The site considered here on the small nuclear ribonucleoprotein Sm D2 poses a mixed chemical problem. Its strands expose leucine, valine and aromatic side chains next to a lysine, an arginine and open backbone groups, so a binder has to cover nonpolar surface without stranding polar atoms. All structures and effects on binding described here are computational estimates that have not been tested experimentally.

Target sequence: MDAPDYEFSQGPLRLLATAVQQDKKVLVSLRNTHKLVASVKAFDKHCNMVLENVKEFWYDGEDGNKALRERYTAKMFLRGDSVVLVLHHE

Starting binder, a 121-residue nanobody: QVQLQESGGGLVQAGGSLRLSCAASGTISSNDLMGWYRQAPGKEREFVAAIVNERYTNYADSVKGRFTISRDNAKNTVYLQMNSLKPEDTAVYYCAVEVFRLRRGLFRDYWGQGTQVTVSS

Predicted complex (target, then binder):
């Protein structure tokens, strides 16, 4: 993670390549504040991703009564422009 | 537990500048995400900028080139330098911290109370 600017996308692309190569799951933080934990099947230089076995997490509710929600999706295409951060998970 | 306190908001004329600060208490790793969101009246909260360990940054297209996010890990503080402000930048700005405890499978988002930024034409 030595890249000075996320716009070059070198950090997340390196993480994605490693995740595919090493069969590791990733955590993806999205601009809508949702989080995904998933396996990466494919990706491109814009961080568009084909994900599998996706667990999606978010907080739902207003006025100080928020609950953590979860959703499972077997396969998902994720647009890179929604991605804030990618981390290895596990 | 993380607690966040924003400061630096206010009223400014278009073309002006403001610097927002957000001090975090509690345990934050350099690899945890710190960032800014904003919410204008009648609109949904939108992403502005994020930073991981003093170097990795991500910006919304609408603020690129005008806003700069930075972080002082020693002080657990994130900053947003806002230059060339426009009336459409008027919003409540929220500090956020995303703490990742990957070994425990836990994710935590922490939010500040918000600071008002008003840009007059």
């Amino acid at each position: 993670m030595d890249a000075p600017d996320y716009e070059f996308s070198q950090g997340p692309l390196r993480l994605l390549a490693t995740a595919v190569q090493q069969d590791k799951k990733v955590l993806v933080s999205l601009r809508n504040t949702h989080k995904l934990v998933a396996s990466v099947k494919a990706f491109d230089k814009h961080c568009n991703m084909v994900l599998e076995n996706v667990k999606e997490f978010w907080y739902d509710g207003e006025d100080g009564n928020k609950a953590l929600r979860e959703r499972y999706t077997a396969k998902m295409f994720l647009r890179g422009d929604s991605v804030v951060l990618v981390l290895h998970h596990e | 537990q993380v607690q966040l306190q924003e400061s630096g908001g206010g009223l400014v004329q278009a073309g002006g500048s403001l610097r927002l600060s957000c001090a975090a208490s509690g345990t934050i790793s350099s690899n945890d995400l710190m960032g800014w969101y904003r919410q204008a009246p009648g609109k949904e909260r939108e992403f502005v900028a994020a930073i991981v360990n003093e170097r990795y940054t991500n910006y919304a297209d609408s603020v690129k080139g005008r806003f700069t996010i930075s972080r002082d890990n020693a002080k657990n503080t994130v900053y947003l330098q806002m230059n060339s402000l426009k009336p459409e930048d008027t919003a409540v700005y929220y500090c956020a911290v995303e703490v990742f405890r990957l070994r425990r499978g836990l994710f935590r988002d922490y939010w500040g109370q918000g600071t008002q930024v008003t840009v007059s034409s």

Residues are numbered sequentially along each chain, not by an antibody scheme. In the starting model, the nanobody's framework lies against target Arg31, Thr33 and Val84. CDR1 and CDR2 meet target Leu85, with CDR2 adding hydrogen bonds, while CDR3 spans target Leu27, Lys35 and Phe57. Each mutant is built on and compared with the reference, meaning the best design so far, which is initially the starting binder.

Our model estimates that Y59I leaves binding about the same. Binder Tyr59, in CDR2, hydrogen-bonds to target Arg31 through its backbone, whereas Ile59 only grazes that residue. Binder Tyr56 gains a hydrogen bond to the backbone of target Val84, which may offset the loss. The reference is unchanged.

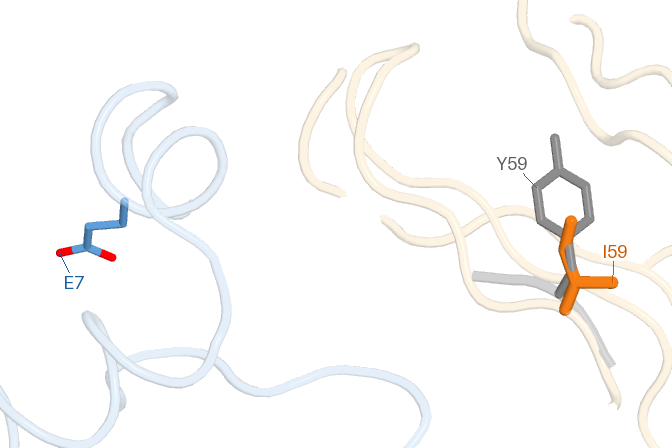
The Y59I edit near target Glu7, with the old side chain in gray, the new one in orange and the target in blue. These views use one predicted model apiece and draw its polar contacts as dashes; the text counts only contacts that most of the models share.

The prediction for Y56R+T57P+R108E is little change in binding. In CDR2, Tyr56 has no stable contact and its arginine replacement only brushes target Gly11, while proline removes the faint contact of Thr57 with target Glu7. CDR3 position 108 stays at the fringe of target Tyr59 with either charge. These peripheral positions seem tolerant, and the edits are not kept.

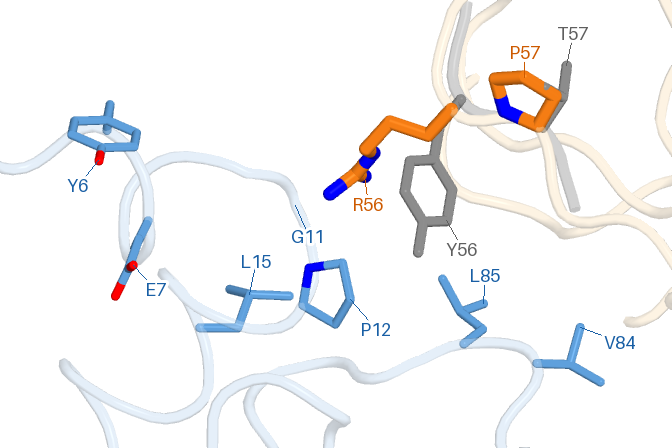
The Y56R+T57P edits with target residues including Glu7, Gly11, Val84 and Leu85.

For the F107A mutant, predicted binding deteriorates sharply. Phe107 in the binder's CDR3 rests against target Phe57, and with alanine there the complex cannot be modeled reliably. A methyl group presumably cannot replace the broad nonpolar face of the ring. The reference retains Phe107.

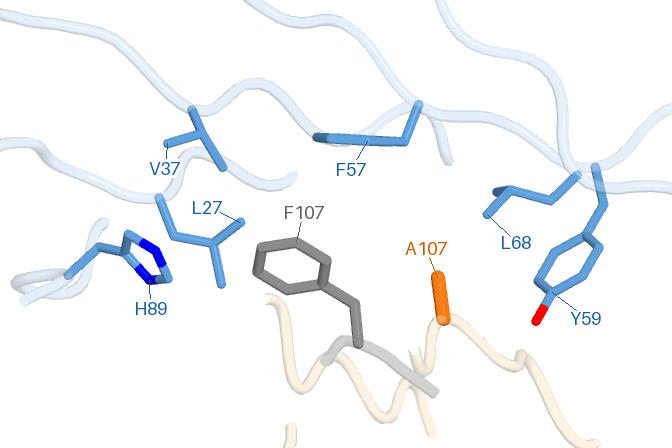
The F107A edit among target Leu27, Val37, Phe57, Tyr59 and Leu68.

Applied to this binder, L33G+N58Q+D109L is predicted to be highly detrimental. In the reference, CDR1 Leu33 contacts target Leu85, and CDR3 Asp109 forms a salt bridge with target Lys35. CDR2 Asn58 hydrogen-bonds to target Arg31 and the backbone of Val83 and Val84. The mutant has no dependable pose and is discarded. Lost packing, a longer amide and a lost charge are all possible causes that this mutant cannot separate.

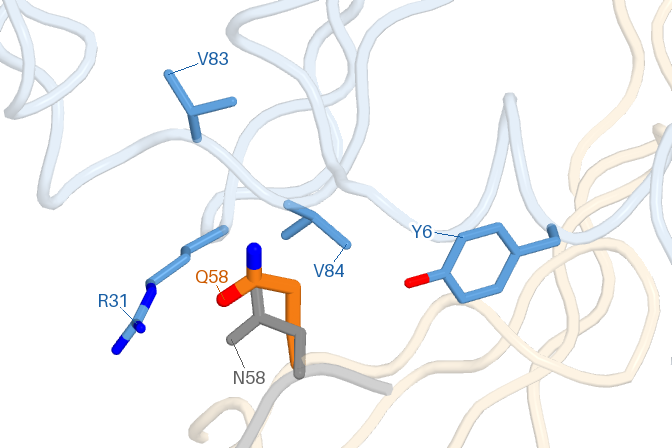
The N58Q edit with target Tyr6, Arg31, Val83 and Val84.

For binding to the target, L33W is expected to be strongly unfavorable. It replaces the binder leucine that touches target Leu85 with a large, rigid indole, and no reliable complex emerges. The space against this strand is probably too tight for tryptophan, and Leu33 stays.

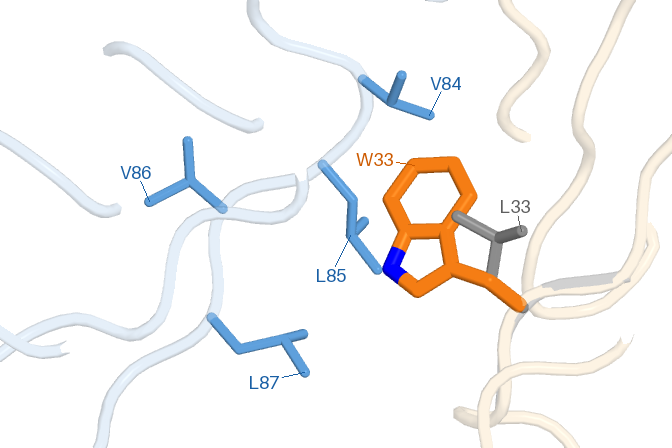
The L33W mutant laid onto the reference pose, beside target Val84, Leu85, Val86 and Leu87.

With Y56F+F100I in place, the binder is predicted to bind much as before, although its pose shifts. In CDR3, Phe100 covers target Leu27, Lys35, Leu85 and Leu87, but the smaller Ile100 reaches only Leu27. Meanwhile, binder position 56 goes from no stable contact to packing against target Phe8 and Ser9, and binder Arg108 gains a hydrogen bond to target Tyr59. Gains and losses may cancel, and the reference stands.

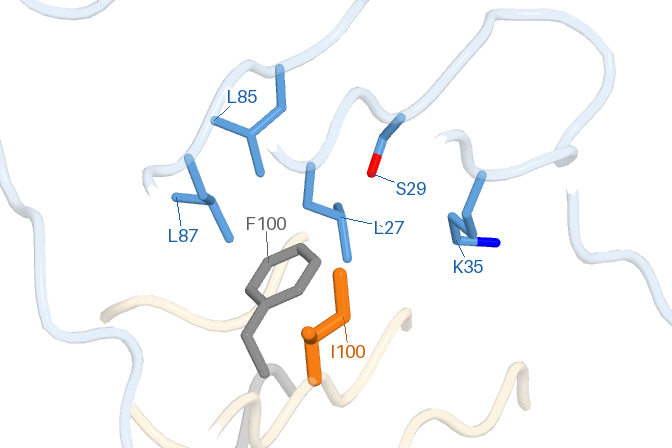
The F100I edit with target Leu27, Ser29, Lys35, Leu85 and Leu87.

Our model estimates that Y59G has little effect on binding. Binder Gly59 keeps the backbone hydrogen bond that tyrosine makes to target Arg31. That bond needs no side chain, which suggests that the ring adds little to the interface. The edit is not carried forward.

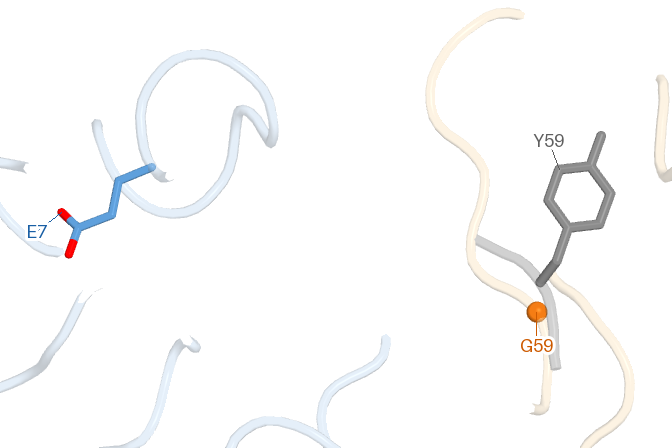
The Y59G edit near target Glu7.

The forecast for T57H+E98K is much weaker binding. Binder Thr57 only skims target Glu7, but CDR3 Glu98 hydrogen-bonds to target Ser29 and both packs and pairs with Lys35. The mutant cannot be placed with confidence and is set aside. Putting a positive charge beside that lysine is the likelier cause, especially as position 57 accepted proline earlier, but neither edit is tested alone.

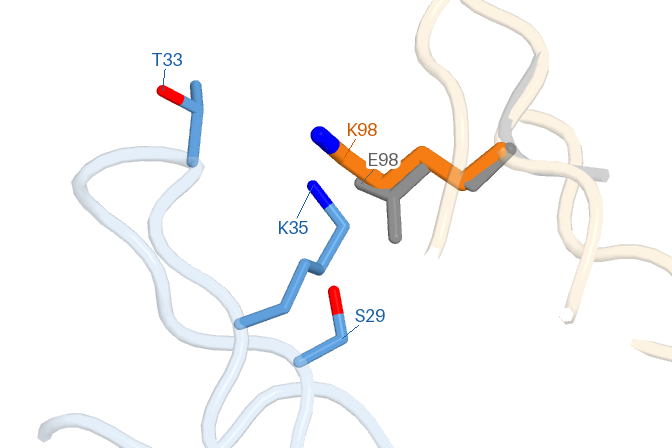
The E98K edit, with the mutant laid onto the reference pose, near target Ser29, Thr33 and Lys35.

For the Y59N mutant, binding probably remains about the same. As with isoleucine, the backbone hydrogen bond from binder position 59 to target Arg31 fades to a marginal contact, and binder Tyr56 bonds to the backbone of target Val84. Binder Asp109 also settles against the target's own Tyr59. These small rearrangements seem to balance, and the reference is retained.

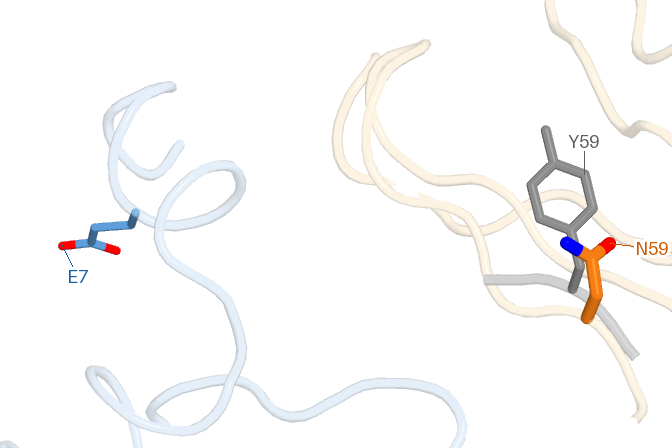
The Y59N edit near target Glu7.

Applied to the same reference, F100I+D109L is predicted to benefit binding. Binder Ile100 keeps target Leu27 and Lys35 but lets go of Leu85 and Leu87. Binder Leu109 trades the aspartate's salt bridge to target Lys35 for packing against Thr33 and Tyr59. Elsewhere in the binder, Tyr37 gains a hydrogen bond to the backbone of target Arg31, and Glu98 loses its bond to target Ser29 and its packing on Lys35, while keeping the salt bridge.

One acidic partner may be enough for the lysine, leaving position 109 free to cover the threonine methyl and tyrosine ring. Because neither edit is made alone, the gain belongs to the pair. This mutant becomes the reference.

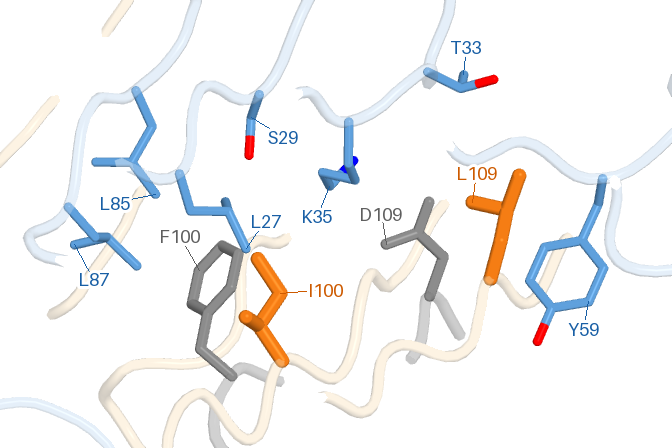
The F100I+D109L edits with target Leu27, Thr33, Lys35, Tyr59, Leu85 and Leu87.

For binding to the target, Y59M+F107L+R108H is computed to be severely detrimental. In the current reference, binder Phe107 packs against target Lys35, Phe57 and Tyr59, and its backbone hydrogen-bonds to that tyrosine. Binder Tyr59 contributes a backbone bond to target Arg31, and binder Arg108 is marginal. No trustworthy pose is found for the mutant, which is dropped. Losing the ring at 107 is a plausible contributor, though the other edits may share responsibility.

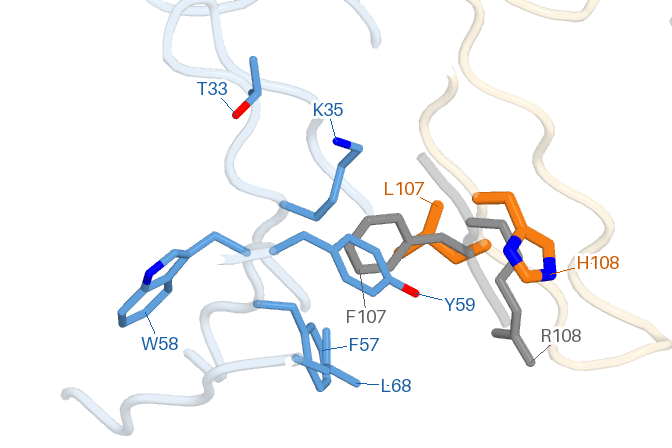
The F107L+R108H edits with target residues including Lys35, Phe57, Tyr59 and Leu68.

With Y59F in place, the binder is expected to hold the target about as tightly as before. Removing the hydroxyl leaves the backbone hydrogen bond to target Arg31 intact, again suggesting that this CDR2 side chain matters little. The reference keeps tyrosine.

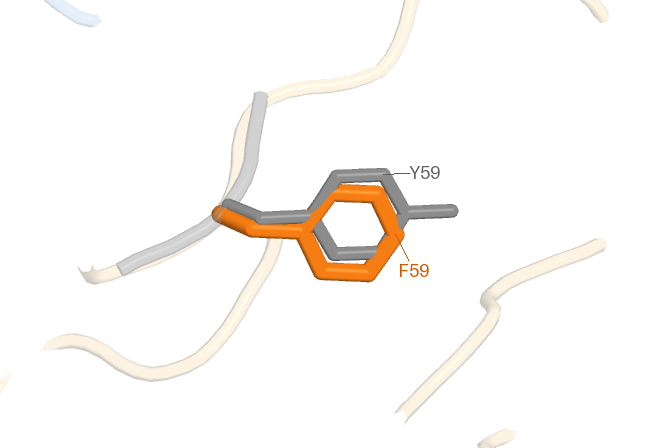
The Y59F edit, with no target residue close enough to be drawn.

Our model estimates that R55F+F107L diminishes binding. In CDR2, Phe55 loses the faint contact that arginine makes with target Phe8. Binder Leu107 preserves the packing on target Lys35 and Phe57 and the backbone bond to Tyr59, but no longer packs against that tyrosine. Binder Tyr37, Tyr56 and Ile100 also lose their respective contacts with target Arg31, Phe8 and Lys35. Leucine can therefore support a pose but appears to fill this space less well, although R55F may contribute to the decline. Neither edit is kept.

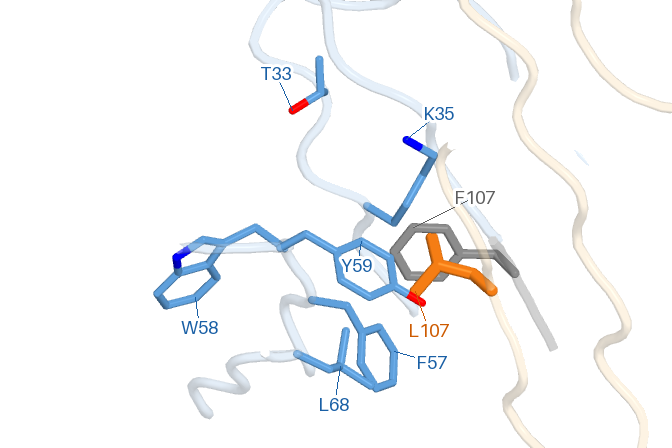
The F107L edit with target residues including Lys35, Phe57, Tyr59 and Leu68.

The prediction for N53G+R108T+Y110E is stronger binding. Glycine removes the slight contact of CDR2 Asn53 with target Phe8. In CDR3, Thr108 is as marginal to target Tyr59 as arginine was, and position 110 has no lasting contact before or after. Binder Leu33 also leaves target Leu85, and binder Tyr37 loses its bond to the backbone of target Arg31. The contacts do not explain the gain, and no single edit can be credited. All three enter the reference.

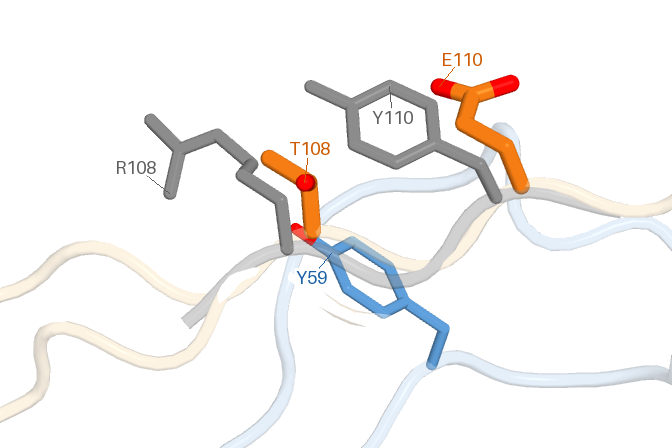
The R108T+Y110E edits near target Tyr59.

For the L102G mutant, modeled binding deteriorates greatly. CDR3 Leu102 sits against target Leu27, Lys35 and Phe57, and with glycine the model finds no convincing arrangement. The edit removes nonpolar bulk and probably loosens the loop, either of which could undermine this patch. Leu102 is retained.

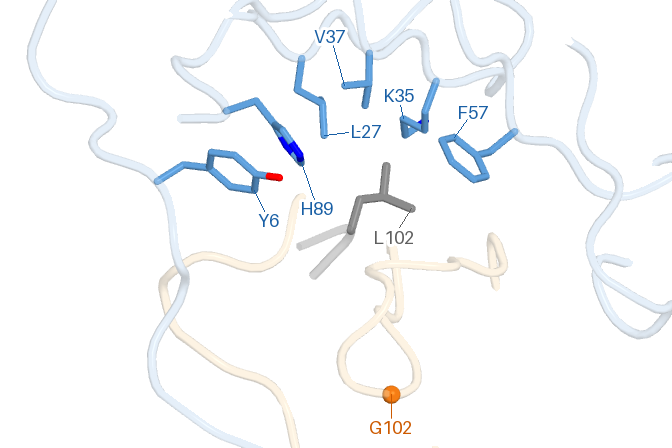
The L102G mutant laid onto the reference pose, among target residues including Leu27, Lys35, Phe57 and His89.

Applied to this reference, V99I is predicted to improve binding. Neither valine nor isoleucine at this CDR3 position makes a persistent target contact. Binder Arg45 loses a hydrogen bond to the backbone of target Glu62, and binder Phe107 stops packing on target Phe57. The contacts do not account for the result, although the added carbon might help to shape the loop. The edit is kept.

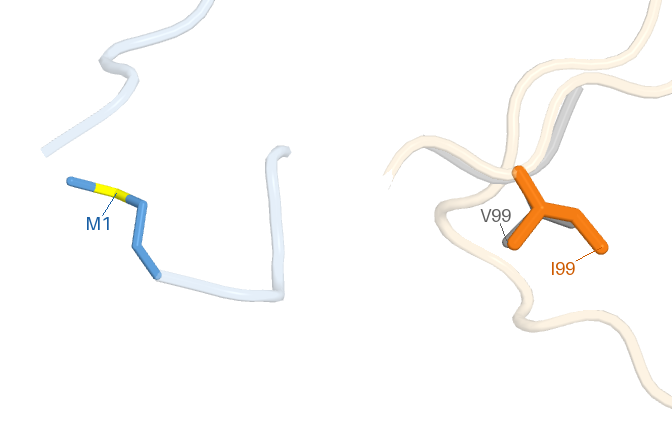
The V99I edit with target Met1.

The best design overall carries N53G+V99I+F100I+R108T+D109L+Y110E. It is predicted to bind far better than the starting nanobody, with moderate confidence in the modeled interface.

Final sequence: QVQLQESGGGLVQAGGSLRLSCAASGTISSNDLMGWYRQAPGKEREFVAAIVGERYTNYADSVKGRFTISRDNAKNTVYLQMNSLKPEDTAVYYCAVEIIRLRRGLFTLEWGQGTQVTVSS

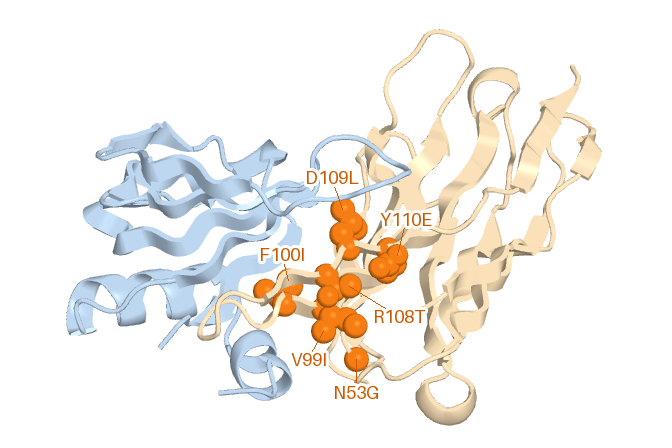
The final complex, with the target in pale blue, the binder in pale orange and the side chains that differ from the start as orange spheres.

The predictions favor a binder that surrounds target Lys35 with nonpolar side chains while supplying an acidic partner, here Glu98. The clearest requirements are leucine-like bulk at binder position 102, against target Leu27, Lys35 and Phe57, and a large, preferably aromatic side chain at 107, which ends up against target Lys35, Tyr59 and Leu68. Ile100 and Leu109 are favored as a pair, the latter covering target Thr33 and Tyr59.

In the rest of the final model, binder Asn58 hydrogen-bonds to target Arg31 and the backbone of Val84, supported by binder Phe47 and Tyr56. Binder Tyr37 and Trp111 cover target Thr33, although the individual contributions of these residues are not isolated. Binder position 59 accepts varied side chains without predicted gain, whereas edits with little direct contact, such as V99I, can still help. The predictions argue against stripping the side chain from binder position 102 or 107, placing tryptophan at 33 and, less certainly, putting a positive charge at 98.